# Fitting a nanobody to a sigma 54 modulation protein

The nanobody covers a mostly helical surface of the sigma 54 modulation protein / S30EA ribosomal protein from Planctomycetota. Acidic side chains lie beside small and nonpolar residues there, with the start of the target chain at one edge.

Target sequence: MRVLVSSSIDRFSASTRESVQDLLTGTLARFTPRIAEVSVLVSDENGPRGGVDKLCRVNVQIPGLGMVTTTGRHEKMMAAVHEAVRRAKKVVVSKLKRAQSLRERQRSKHEWLDTSGMDPEPLTS

Starting nanobody: QVQLVESGGALVQPGGSLRLSCAASGRTISNYLMRWYRQAPGKEREWVAYINPGGILKLYEDSVKGRFTISRDDARNTVYLQMNSLKPEDTAVYYCAAKRGYFDSSKRYWGQGTQVTVSS

Predicted complex (target, then binder):
């Protein structure tokens, strides 16, 4: 699993980058064998009223299942990141569960038809 | 309370190898995020390597990729940094750090550091 942390914010500290890395790697650690890349982009979002929110976009690339994209918004950067990462985990879990259920149905159909010994993809640990 | 003690720092010639150890006491560190940092004189401390609980995920700073390897031995409560193809630019005090949990508020524990000097 490759982990990319990016920012368009002028003062994105090394400490903040480490905190984002910790949250990503901790939240998605068990899915490491199934994820090719996780990328995070943090940016400022200005509204017409002059307020500044932090916008966090998370992309999770899952081979064979496409990409998950989620966002989070908050005045505080780490809260925006936490929201986006939490949402990303929920979608990743759902996609992996759906993919496993489809493989189990296909394996059962093959066993019933007494056909080739096609091996399904193993579950991630 | 976690106490960390680094060891294995030495004077070595360019191209040489060293293995640093970070021995933990007070608590088992198997659930901890472990990192190595380094600080050269007059510079800010910089991150070098990361290993997650269970050791499945390892991340490296670009300048050390392919030369340094982080590992953990949870049975010995110890983290290692294998440093190969050492360069003068790797000269620094090396620190290990432990963090329990992934939240920004999680307490981080630091060792005292071990000196690595790469010189001819």
């Amino acid at each position: 699993m490759r982990v990319l942390v990016s920012s368009s914010i002028d003062r994105f500290s090394a400490s903040t980058r480490e905190s984002v890395q910790d949250l990503l790697t901790g939240t998605l650690a068990r899915f490491t064998p199934r994820i090719a890349e996780v990328s995070v982009l943090v940016s400022d979002e200005n509204g017409p009223r002059g307020g500044v929110d932090k916008l966090c976009r998370v992309n999770v690339q899952i081979p064979g299942l496409g990409m998950v994209t989620t966002t989070g918004r908050h005045e505080k950067m780490m809260a925006a990141v936490h929201e986006a990462v939490r949402r990303a985990k929920k979608v990743v879990v759902s996609k992996l569960k759906r993919a496993q259920s489809l493989r189990e149905r296909q394996r059962s159909k093959h066993e019933w038809l007494d056909t080739s010994g096609m091996d399904p993809e193993p579950l991630t640990s | 309370q976690v106490q960390l003690v680094e060891s294995g720092g030495a004077l070595v010639q360019p191209g040489g190898s060293l293995r640093l150890s970070c021995a933990a006491s007070g608590r088992t560190i198997s659930n901890y995020l472990m990192r190595w940092y380094r600080q050269a004189p007059g510079k800010e401390r910089e991150w070098v390597a990361y290993i997650n609980p269970g050791g499945i995920l390892k991340l490296y700073e670009d300048s050390v990729k392919g030369r340094f390897t982080i590992s953990r031995d949870d049975a010995r409560n110890t983290v290692y940094l294998q440093m190969n193809s050492l360069k003068p630019e790797d000269t620094a005090v090396y620190y290990c750090a432990a963090k329990r949990g992934y939240f920004d508020s999680s307490k981080r524990y630091w060792g005292q550091g071990t000196q690595v000097t790469v010189s001819s």

The binder's R35 and K99 form salt bridges with target D22, and its R108 forms one with target E18. Binder Y37 and Y50 hydrogen-bond to target E18 and T25, respectively.

All structures here are computed, and every statement about binding is a prediction drawn from them, not a measurement. Each variant is compared with the working design, the best one so far.

## 1. What do L33F, L57A and D104G do together?

They are predicted to be damaging. Originally, binder L33 rests on target D22, binder L57 lies against target M1 and T25, and binder D104 hydrogen-bonds to target S19. The variant cannot be placed reliably, so lost contact from the two shortened side chains is only a plausible cause.

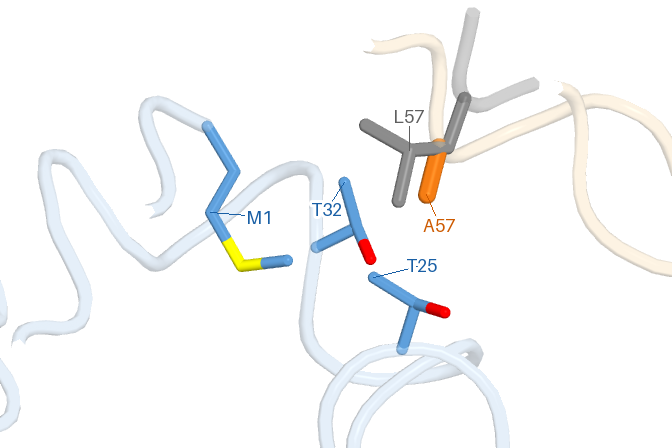
L57A beside target M1, T25 and T32, with the old side chain gray, the new one orange and target residues blue. The close-ups each come from a single predicted structure, whose polar contacts are dashed; the description keeps to bonds found in a majority of the models.

## 2. How do K99Y, D104N and R108H fare?

This set is predicted to be damaging and yields no dependable pose. Binder K99 and R108 normally pair with target D22 and E18. Tyrosine and a mostly neutral histidine probably cannot replace those charges, though D104N may also contribute.

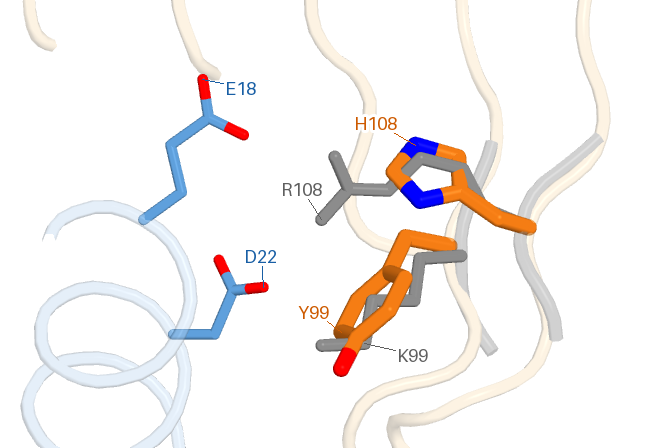
K99Y and R108H, overlaid on the earlier pose, near target E18 and D22.

## 3. What follows from Y102V and D104E?

The pair is predicted to be advantageous and enters the working design. In the binder's CDR3 loop, Y102 lay against target D22 and G26, whereas V102 meets D22 and L23. Binder E104 only grazes target S19 and M78, giving up the hydrogen bond to S19. Valine may suit the nonpolar leucine, but the pose also shifts, and neither mutation can be credited alone.

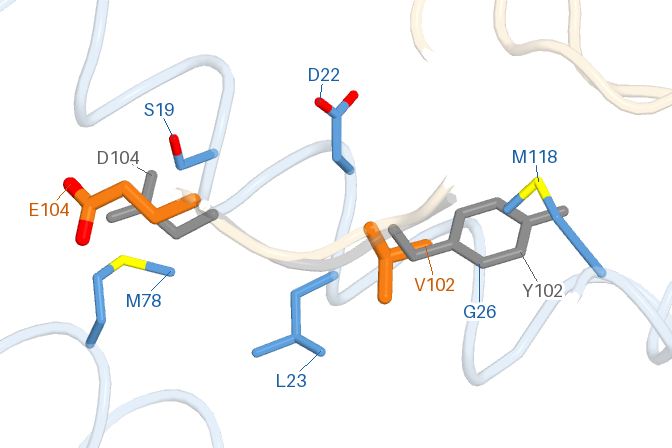
Y102V and D104E near target S19, D22, L23 and M78, with the old binder overlaid on the new pose.

## 4. What about L57A, R100S and E104T?

These are predicted to be severely damaging, leaving the binding geometry uncertain. Binder R100 has no steady contact and E104 very little, so suspicion falls on shortening binder L57, which covers target M1 and T25.

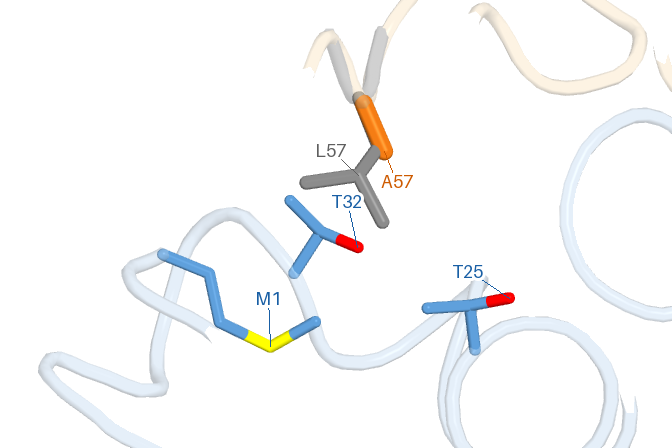
L57A, overlaid on the earlier pose, near target M1, T25 and T32.

## 5. How does CDR2 respond to Y50N, P53R and I56F?

The change is predicted to be highly damaging. Binder Y50 packs against and hydrogen-bonds to target T25, binder I56 touches target T32, and binder P53 has no steady partner. Asparagine may be too short to stand in for tyrosine, but no reliable pose supports that reading.

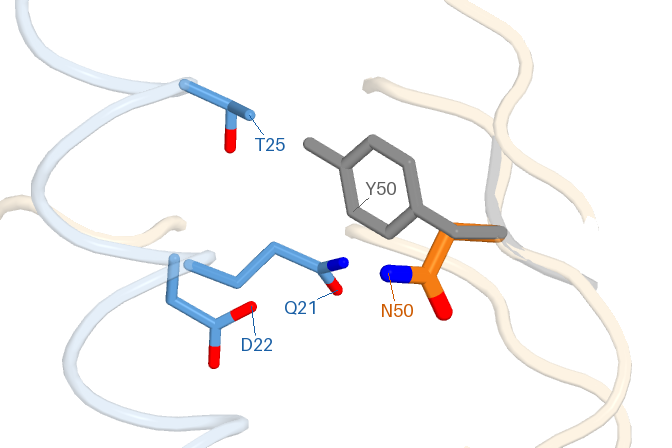
Y50N, overlaid on the earlier pose, near target Q21, D22 and T25.

## 6. What does K107S do alone?

It is predicted to be tolerated, with essentially no change, and is not carried forward. Neither lysine nor serine at this binder position keeps a contact with the target.

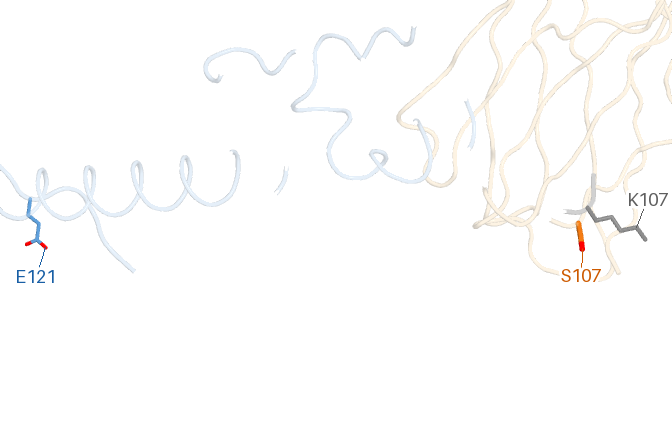
K107S shown with target E121.

## 7. What comes of F103Y, S105Y and K107R?

Together they are predicted to be advantageous, and all three are kept. None touches the target steadily before or after, so their own contacts do not explain the gain. Binder E104 now settles against target M78, which may reflect an adjustment of the loop.

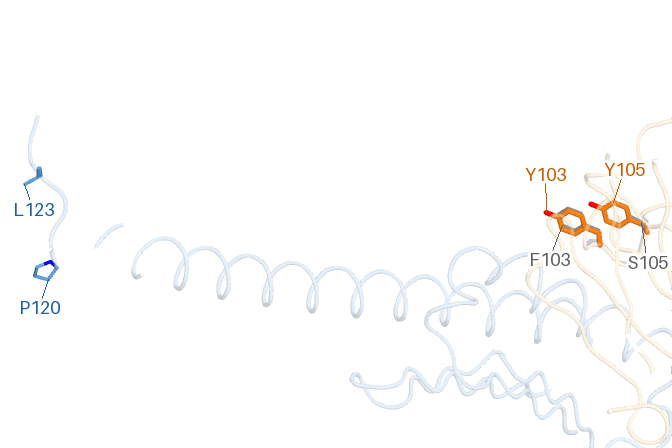
F103Y and S105Y shown with target P120 and L123.

## 8. How do L57V and V102Y compare?

The prediction is that they are damaging. Binder V57 keeps target T25 and picks up T32 but loses M1. Binder V102, by now touching target D22, L23 and G26, gives way to a tyrosine that misses L23. Either lost nonpolar contact could be responsible.

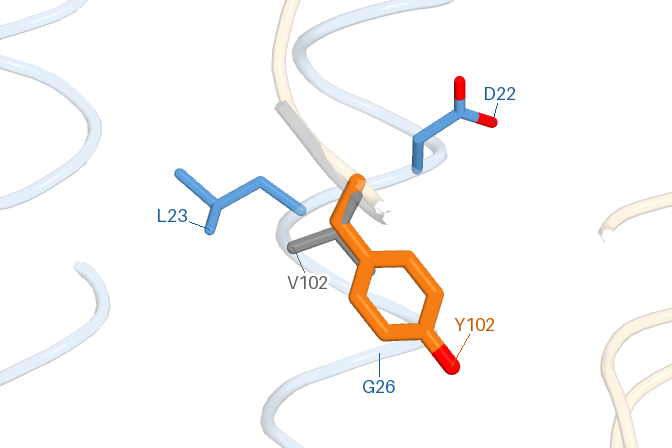
V102Y beside target D22, L23 and G26.

## 9. What happens with L33H, R35Y and L57S?

This variant is predicted to be severely damaging and has no trustworthy placement. Binder R35 ordinarily lies against target E18, hydrogen-bonds to Q21 and pairs with D22, a combination uncharged tyrosine cannot reproduce. Two packing leucines of the binder also become polar, so the blame may be shared.

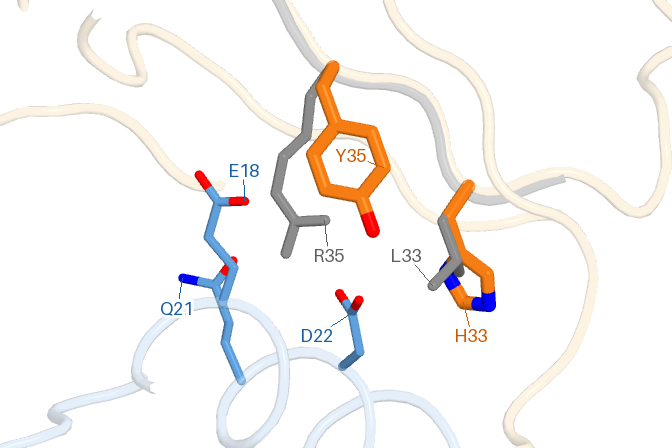
R35Y and L33H, overlaid on the earlier pose, near target E18, Q21 and D22.

## 10. What is the effect of L59H?

By itself, it is predicted to be highly damaging. Binder L59 nestles against target V3, on a strand, and Q21, on the helix. The variant's pose is unresolved, but a flat, polar ring probably fits this spot less well than a branched hydrocarbon.

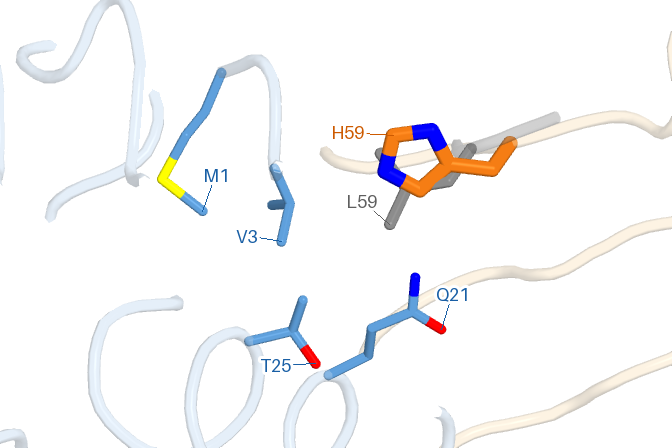
L59H among target M1, V3, Q21 and T25.

## 11. Where does V102M lead?

It is predicted to be strongly advantageous and joins the working design. Binder M102 gives up valine's contact with target D22, keeps L23 and G26, and adds a backbone-to-backbone hydrogen bond with L23. Binder Y103 now also leans on target L23, and binder E104 hydrogen-bonds to target H82. The flexible, unbranched methionine plausibly lets the whole loop seat more closely.

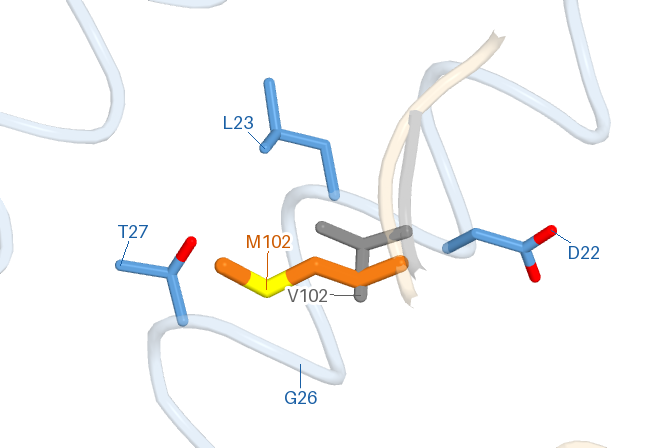
V102M beside target D22, L23, G26 and T27.

## 12. What do I56N, M102Y and E104D bring?

They are predicted to be damaging. Binder Y102 touches target D22, L23 and G26 but lacks the backbone hydrogen bond. The shorter binder D104 loses the bond to target H82 and only brushes S19 and M78. Binder N56 skims target A29 and T32, where isoleucine packed against T32. Any of these losses could matter.

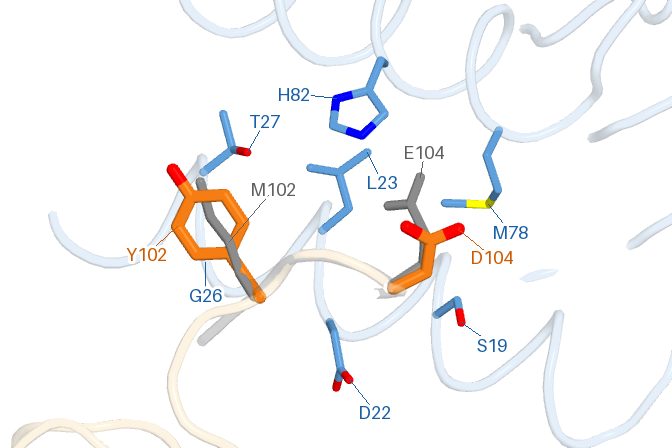
M102Y and E104D near target S19, D22, L23, G26, M78 and H82.

## 13. How do R35N, L57T and E104L turn out?

The trio is predicted to be severely damaging, and no credible pose emerges. The binder loses a positive charge facing target D22, a leucine covering target M1 and a hydrogen-bond acceptor for target H82. Their separate costs cannot be told apart.

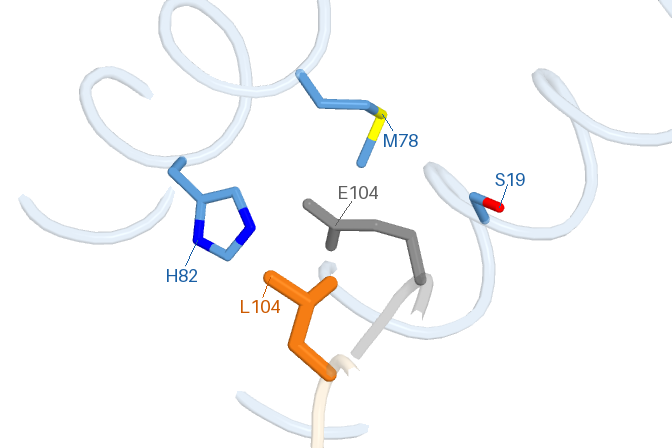
E104L, overlaid on the earlier pose, near target S19, M78 and H82.

## 14. What does K99N change?

This single mutation is predicted to be highly damaging. Binder K99 both packs against target D22 and forms a salt bridge with it. Although the variant cannot be positioned with confidence, asparagine's shortness and neutrality suggest that reach, charge or both are needed.

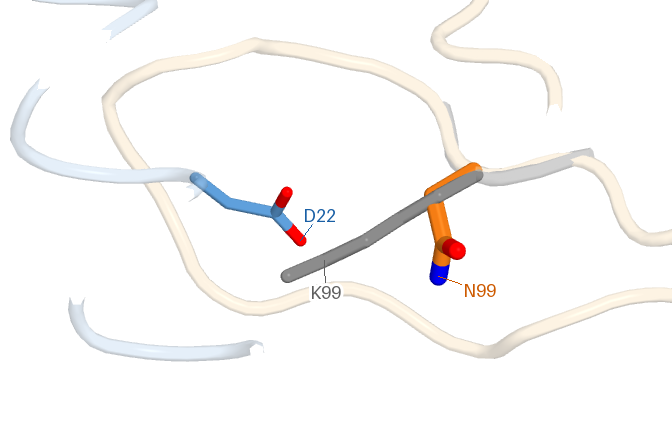
K99N, overlaid on the earlier pose, beside target D22.

## 15. What results from M102Y with E104G?

The pair is predicted to be severely damaging. Binder Y102 retains only target G26, and binder G104 has no lasting contact. Elsewhere, binder Y103 leaves target H82, binder R108 loses a salt bridge to target D22, and binder K65 approaches the like-charged target R2. The disturbance appears to spread beyond the mutated sites.

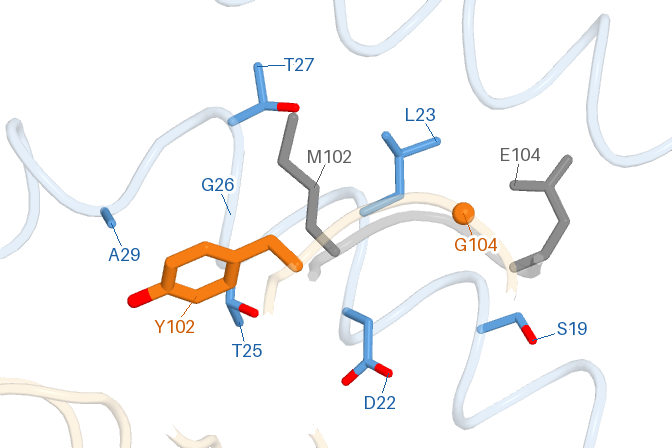
M102Y and E104G shown with target S19, D22, L23 and G26.

## 16. How does the binder take R35N and L59V?

They are predicted to be highly damaging, with no settled pose. Binder N35 lacks the charge that paired with target D22, while binder V59 may be too short to span target V3 and Q21. Neither effect is isolated here.

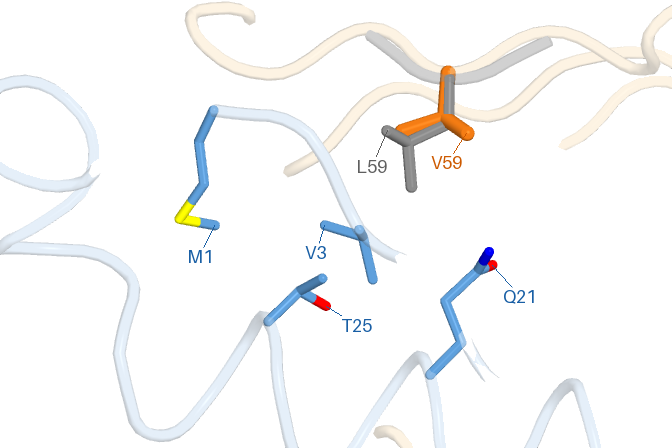
L59V, overlaid on the earlier pose, near target M1, V3, Q21 and T25.

## 17. What of I56G, L57A and Y105P?

This combination is predicted to be severely damaging, and its placement is uncertain. Trimming binder I56 and L57 removes the bulk that covered target T32, M1 and T25. Binder Y105 has no steady contact, though proline could distort its loop.

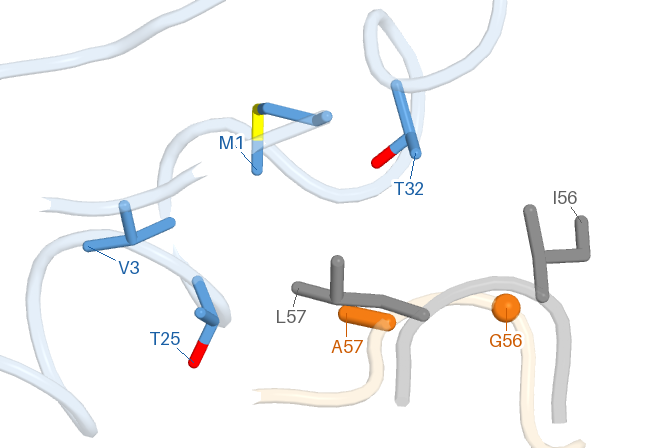
L57A and I56G near target M1, V3, T25 and T32.

## Which design ranks highest?

Variant 11 does, with predicted binding far better than the start and a confidently modelled interface. Relative to the start, it carries Y102M, F103Y, D104E, S105Y and K107R.

Final nanobody: QVQLVESGGALVQPGGSLRLSCAASGRTISNYLMRWYRQAPGKEREWVAYINPGGILKLYEDSVKGRFTISRDDARNTVYLQMNSLKPEDTAVYYCAAKRGMYEYSRRYWGQGTQVTVSS

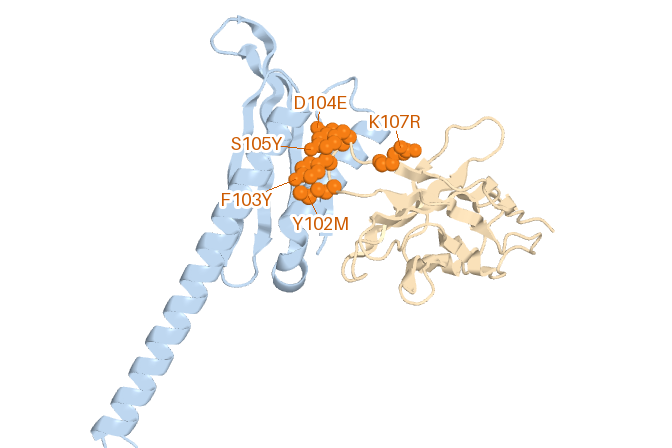
The final complex, with the target pale blue, the binder pale orange and side chains that differ from the start as orange spheres.

## What does this target want from a binder?

The predictions favor long, positive side chains facing target E18 and D22, supplied by binder R35, K99 and R108. Of these, only K99 is tested alone. Binder Y37 and Y50 add hydrogen bonds along the same helix.

They also favor aliphatic packing: binder L59 against target V3 and Q21, binder L57 over target M1 and T25, and, less certainly, binder L33 and I56. In CDR3, methionine is preferred at 102 against target L23 and G26, accompanied by binder Y103 on target L23 and H82, and binder E104 reaching target M78 and H82.

The predictions argue against neutralizing the binder's salt bridges, shrinking its interface leucines or making them polar, and returning tyrosine to 102 or shortening E104, although most of that evidence comes from combined mutations.